Nanobody mutations against an Acinetobacter alpha/beta fold hydrolase

The target is an alpha/beta fold hydrolase from Acinetobacter, possibly a single domain of it: YSPAISAASGIDIQNVLQQERAWAGLQTKHLKVGDIEWVYSESGNSSKPTIILIHGLAGSRDNWNRVAYNLTPYYHVIIPDLPAHGDTKIPNDFDLSIPNLTEKLRRFAEAGHFEKNVHIAGHSMGGALALL

The starting binder is a nanobody, numbered sequentially along its chain: EVQLVESGGGQVETGGSLRLSCQASGSTSGIDLMAWFRQRPGKEREFVATIMVANGATTYGSSVKGRFTISRDNAKSTVYLQMNSLKPEDTAVYYCYAVISYSDSWGQGTQVTVSS

A model of the two together, with the target as the first chain:
């Protein structure tokens, strides 16, 4: 059986990631906040407690898909691609410093109305951002 | 690489109380949350309670809210589930669950039996 689902092809990788998101109960969403068109995965709505999962600086929103599978039945799950990661693009001259990323993430959460009853968790650098 | 071991299960009469413990071992730094799930006979595994490690915030399943309390020992990677006012429908295998980085881990479970 070739799980090689052709991990050798970039197109196949995107299809695999799309299937993995669907398996976890996640949908891809977009939200423009200032100069940034954020791309994020979402499952559920504000009738459930919100958990925001922040990936590390070498990752993307898809790093969380396996964990999300066990959370989406019970939480409003939000998993953004940080600026310059995954599908979230940045304008020219964007400041990638931790303080600026933290401020942009805060604005994202406010614009999406994700801040009520929110729990934030993160991996590596995402953990540092979650604490700030 | 985190191992979770539950304890404190047993048999108790309706209206009684039990306290479950879950001790995490191995690479326990960086645990983001810990939780309890349960599987009742013939049912799928269901959510019971969650505690966020960073700030202690808790969330409960609707069937246990007001009767069960999740808590964590600051000095240890140990989480507890205090179960009060137990009912026969609380009879289940209770599983500890943890999220660490991009991974999760399950304990092997502890049996709770509530008799009439």

All structures and binding effects here are computed predictions, and none has been measured.

The first candidate has isoleucine in place of Tyr102 in CDR3, and predicted affinity drops sharply. The tyrosine lies against the target's His55, Asn63, Trp64 and His123 and hydrogen-bonds to the Gly56 backbone, while the variant has no reliable pose. Isoleucine lacks both ring and hydroxyl, and either may matter. The starting design stays as the reference.

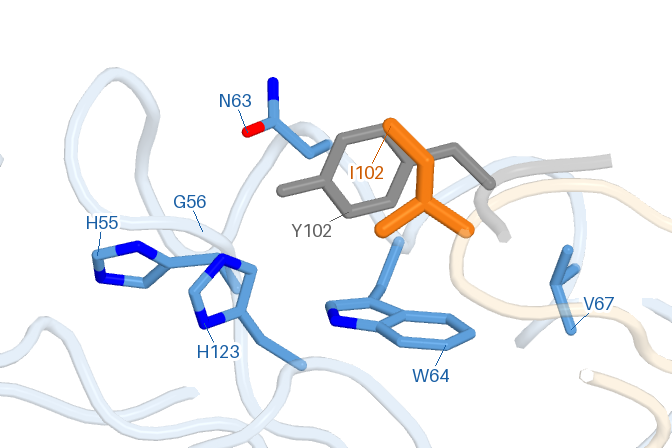
Isoleucine (orange) in place of Tyr102 (gray), with target residues in blue, including His55, Gly56, Asn63, Trp64 and His123. Throughout, dashed lines are the polar contacts of just the one model drawn; the text counts only contacts that most of the models share.

With glycine in place of Ser103 in CDR3, the interface is predicted to bind far worse. The serine only grazes the target's Val67, so lost contact hardly explains why the complex becomes uncertain. Glycine may loosen the loop that holds Tyr102.

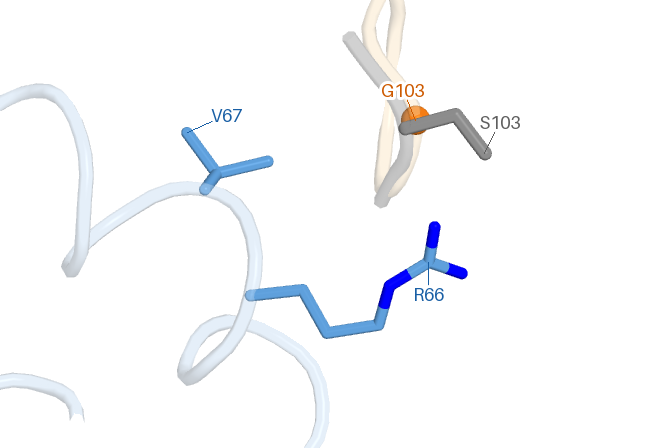
Glycine in place of Ser103, near target Arg66 and Val67.

Methionine in place of Tyr97, at the base of CDR3, likely weakens engagement a great deal. The tyrosine rests on Asn70 in a target helix, and the flexible methionine yields no dependable pose, perhaps because it cannot offer the same flat surface.

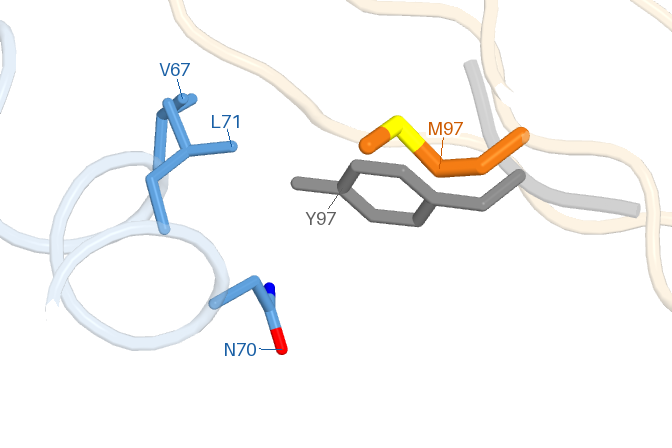
Methionine in place of Tyr97, beside target Val67, Asn70 and Leu71.

Predicted affinity is greatly reduced with serine in place of Ala54 in CDR2. The alanine just brushes the target's Leu131, and the variant cannot be placed with confidence. A hydroxyl may suit that greasy neighbor poorly, but so faint a contact does not account for the size of the loss.

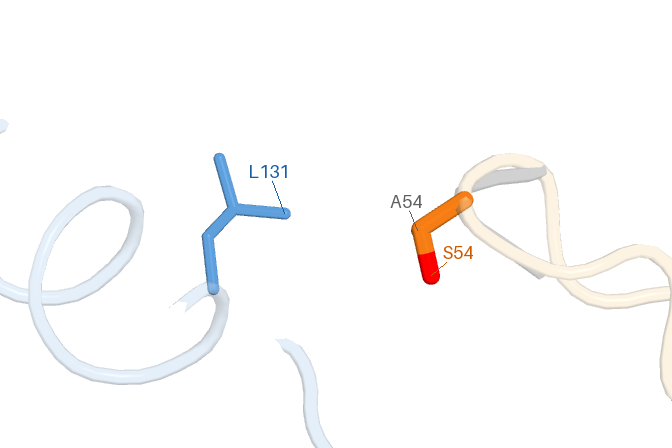
Serine in place of Ala54, overlaid on the reference pose near target Leu131.

For the candidate with phenylalanine in place of Tyr97, modelled binding is far worse. The ring that meets the target's Asn70 survives, yet no convincing pose emerges. This points to a role for the hydroxyl, which methionine also lacks, although no hydrogen bond from it to the target is seen.

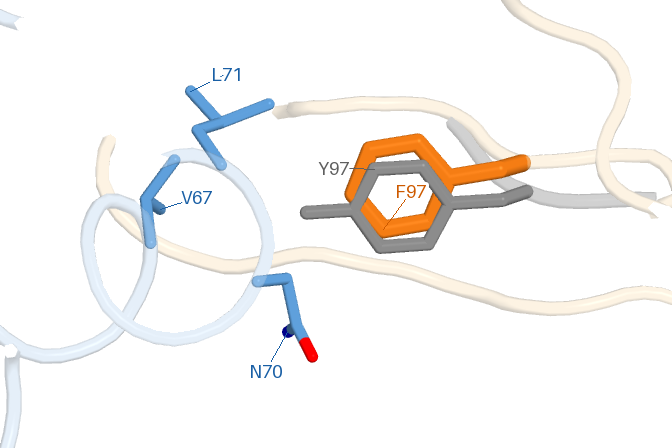
Phenylalanine in place of Tyr97, beside target Val67, Asn70 and Leu71.

With phenylalanine in place of Leu33 in CDR1, engagement likely remains about steady. Leucine scarcely reaches the target's Ile51, whereas the ring packs against Ile51 and Leu71, and binder Ala54 settles onto Leu131. This hydrophobic patch seems to accept extra bulk without rewarding it, and the reference keeps leucine.

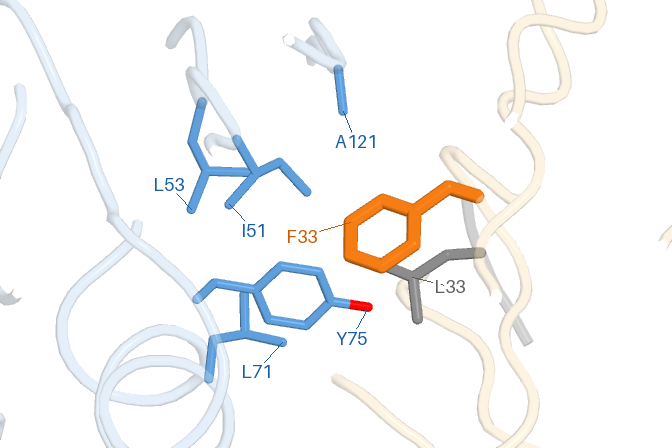
Phenylalanine in place of Leu33, among target Ile51, Leu53, Leu71, Tyr75 and Ala121.

Computed affinity falls steeply with valine in place of Thr50 in CDR2. Threonine both packs against and hydrogen-bonds to Tyr75 in a target loop. Valine has nearly the same shape but no hydroxyl, so the loss of a credible pose suggests that the hydrogen bond matters.

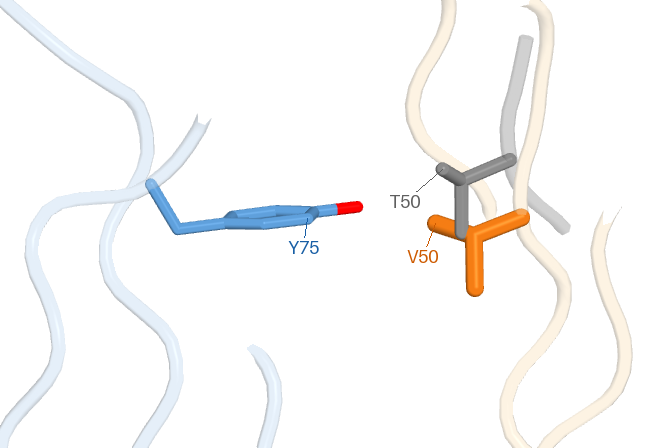
Valine in place of Thr50, next to target Tyr75.

The candidate with isoleucine in place of Ala57 in CDR2 is predicted to bind worse. Alanine sits at the fringe of His119 on a target strand, and the variant's position is uncertain. The branched side chain may crowd this edge.

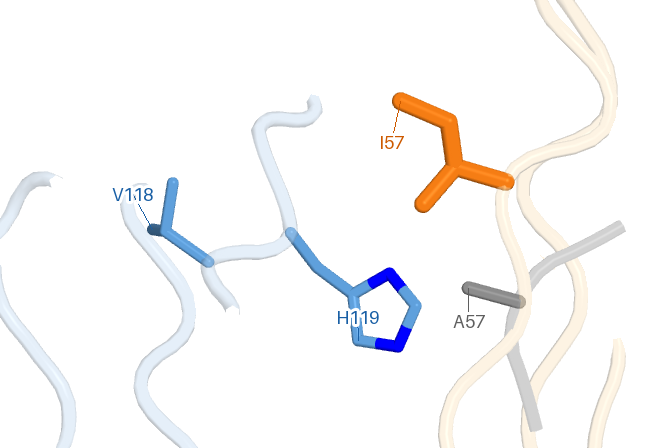
Isoleucine in place of Ala57, near target Val118 and His119.

Threonine in place of Met52 in CDR2 likely strengthens engagement. Methionine only packs against the target's His119, while threonine also hydrogen-bonds to it. Binder Leu33, Phe47 and Thr50 gain packing on Ile51, Pro49 and His119, respectively. A short polar side chain plausibly suits the histidine and lets the surfaces close up. This candidate becomes the reference.

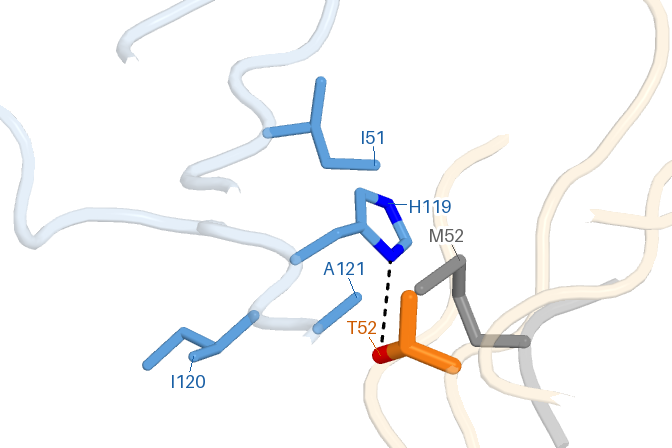
Threonine in place of Met52, with target Ile51, His119, Ile120 and Ala121.

Predicted affinity is much lower with asparagine in place of Tyr97. The tyrosine now covers the target's Leu71 as well as Asn70, and asparagine gives no trustworthy pose. Since neither a small polar group nor a bare ring substitutes, the site appears to need tyrosine's reach, ring and hydroxyl together.

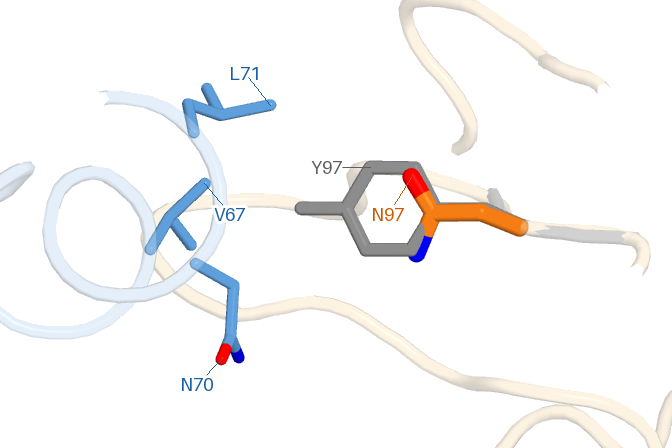
Asparagine in place of Tyr97, overlaid on the reference pose by target Val67, Asn70 and Leu71.

With serine in place of Gly30 in CDR1, the interface is predicted to bind better. Neither residue keeps steady contact with the target, and binder Asp104 even loses its packing on Asn70, so the contacts do not explain the gain. Serine may stiffen the loop. It joins Thr52 in the reference.

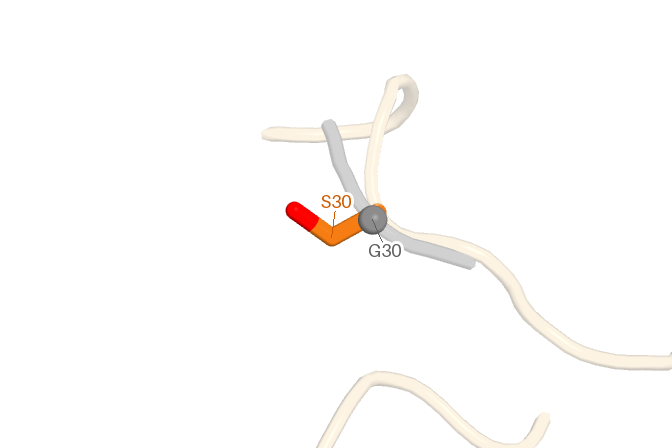
Serine in place of Gly30, with no target residue close enough to show.

Engagement likely fades sharply with alanine in place of Thr50. Threonine here packs on the target's Tyr75 and His119 and retains its hydrogen bond to Tyr75, whereas the alanine variant has no well-defined pose. Like valine, alanine removes the hydroxyl, which again seems the likely cause.

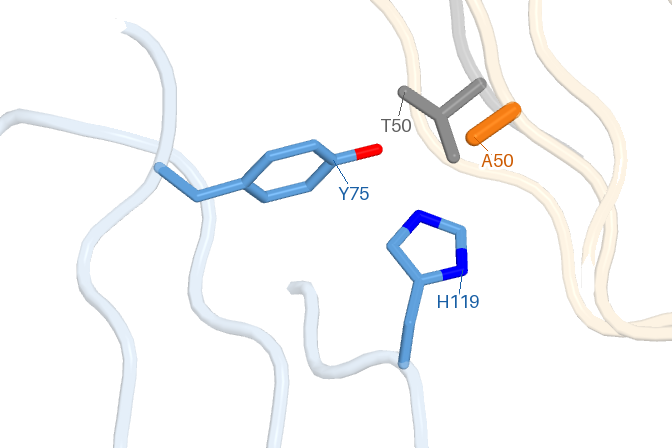
Alanine in place of Thr50, by target Tyr75 and His119.

Predicted affinity improves with leucine in place of Ser101 in CDR3. Serine packs on and hydrogen-bonds to the target's His123, while leucine lies against Trp64 instead. Binder Tyr102 also leaves His123, but Asp32 gains packing on Gly122 and hydrogen bonds to the backbone of Gly122 and His123. Covering the tryptophan with a nonpolar side chain, along with these new bonds, apparently outweighs the losses. The mutation enters the reference.

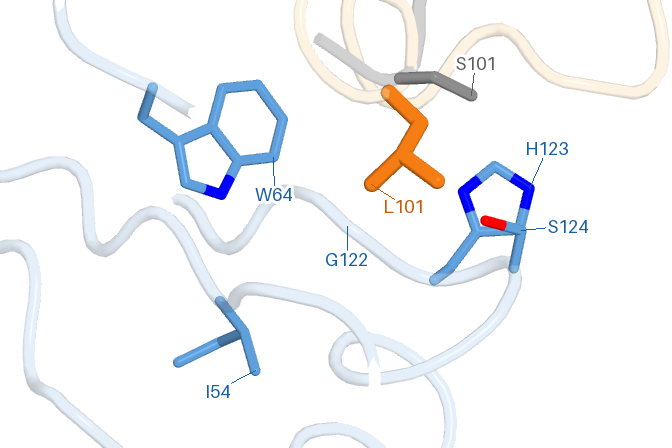
Leucine in place of Ser101, with target Ile54, Trp64, Gly122, His123 and Ser124.

For the candidate with glutamate in place of Asp32 in CDR1, modelled binding is about the same. Both acids pack on the target's Ala121 and Gly122 and hydrogen-bond to the Gly122 backbone, but glutamate gives up aspartate's packing and hydrogen bonds with His123. Those contacts therefore look dispensable. The reference keeps aspartate.

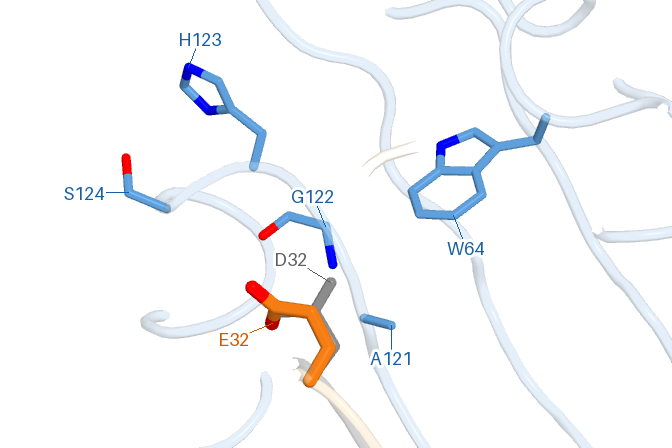
Glutamate in place of Asp32, near target Trp64, Ala121, Gly122, His123 and Ser124.

Leucine in place of Ile100 in CDR3 likely intensifies engagement. Both residues only skim the target's Trp64, so the contacts offer no explanation. Moving the branch point away from the backbone may help the loop present its neighboring side chains. This candidate is the new reference.

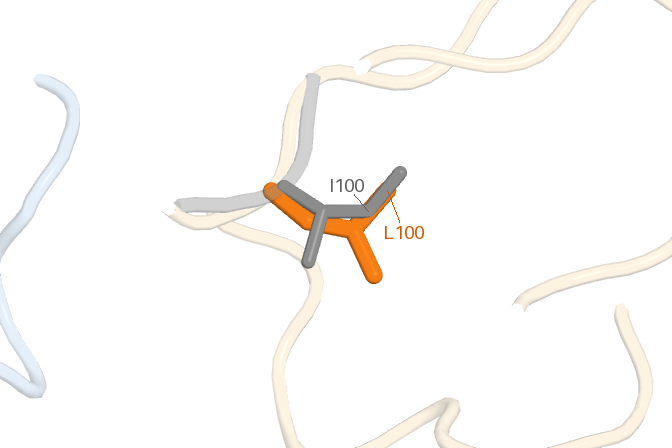
Leucine in place of Ile100, with no target residue near enough to draw.

Computed affinity is reduced with serine in place of Ala57. Either side chain makes only glancing contact with the target's Val118 and His119, and the hydroxyl finds no partner there. Given the isoleucine result, this spot may prefer a residue that is both small and nonpolar.

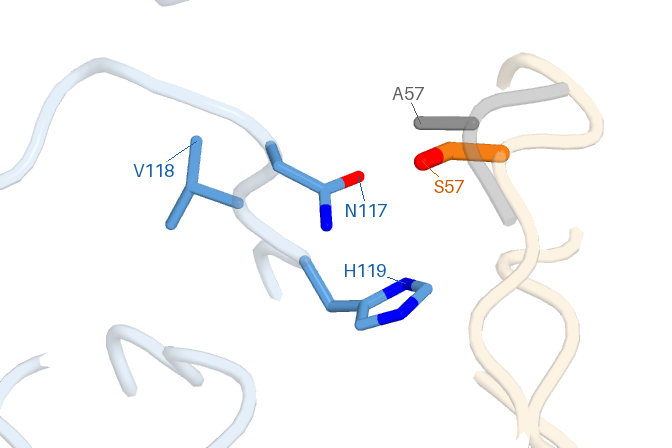
Serine in place of Ala57, near target Asn117, Val118 and His119.

With arginine in place of Leu100, the interface is predicted to bind far worse. Leucine is only marginally in contact with the target's Trp64, and the arginine variant has no reliable pose. A long, charged side chain may disturb CDR3, though the contacts cannot confirm this.

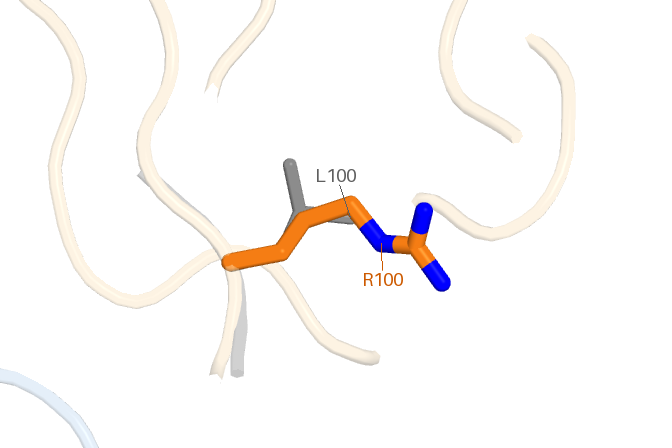
Arginine in place of Leu100, overlaid on the reference pose, with no target residue close enough to show.

The best design overall carries Ser30, Thr52, Leu100 and Leu101. Its interface is modelled with confidence, and it is predicted to bind far better than the starting nanobody: EVQLVESGGGQVETGGSLRLSCQASGSTSSIDLMAWFRQRPGKEREFVATITVANGATTYGSSVKGRFTISRDNAKSTVYLQMNSLKPEDTAVYYCYAVLLYSDSWGQGTQVTVSS

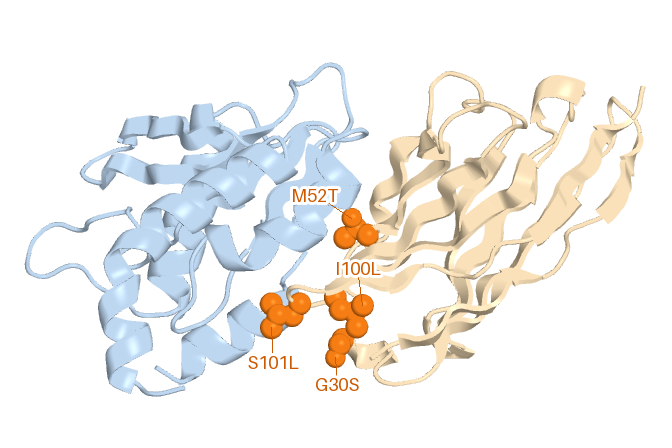
The final complex, with the target in pale blue, the binder in pale orange and the mutated side chains as orange spheres.

The predictions favor a binder that covers the target's helical stretch from Asn63 to Leu71 with aromatic and aliphatic side chains from CDR3. Tyr102 spans His55, Asn63 and Trp64 and bonds to the Gly56 backbone, Leu101 meets Trp64 and Met125, and Tyr97 lies on Asn70 and Leu71. Val99 and Asp104, neither of them varied, add packing on Val67, with the aspartate also bonding to Asn70.

At the target's Tyr75 and His119, the predictions favor short hydroxyl-bearing side chains, supplied by binder Thr50, Thr52 and the unvaried Thr59. Framework Phe37 and Phe47, also unvaried, pack on target Tyr74 and Tyr75. Binder position 32 takes either acid against the Gly122 backbone, and position 33 takes leucine or phenylalanine against Ile51.

Away from the main contacts, the modelled preference in the binder is for serine at 30 and 103, alanine at 54 and 57, and leucine at 100. The predictions argue against replacing Tyr97 or Tyr102, removing the Thr50 hydroxyl, or putting glycine at 103 or arginine at 100, and they suggest that even residues with little target contact cannot be changed freely.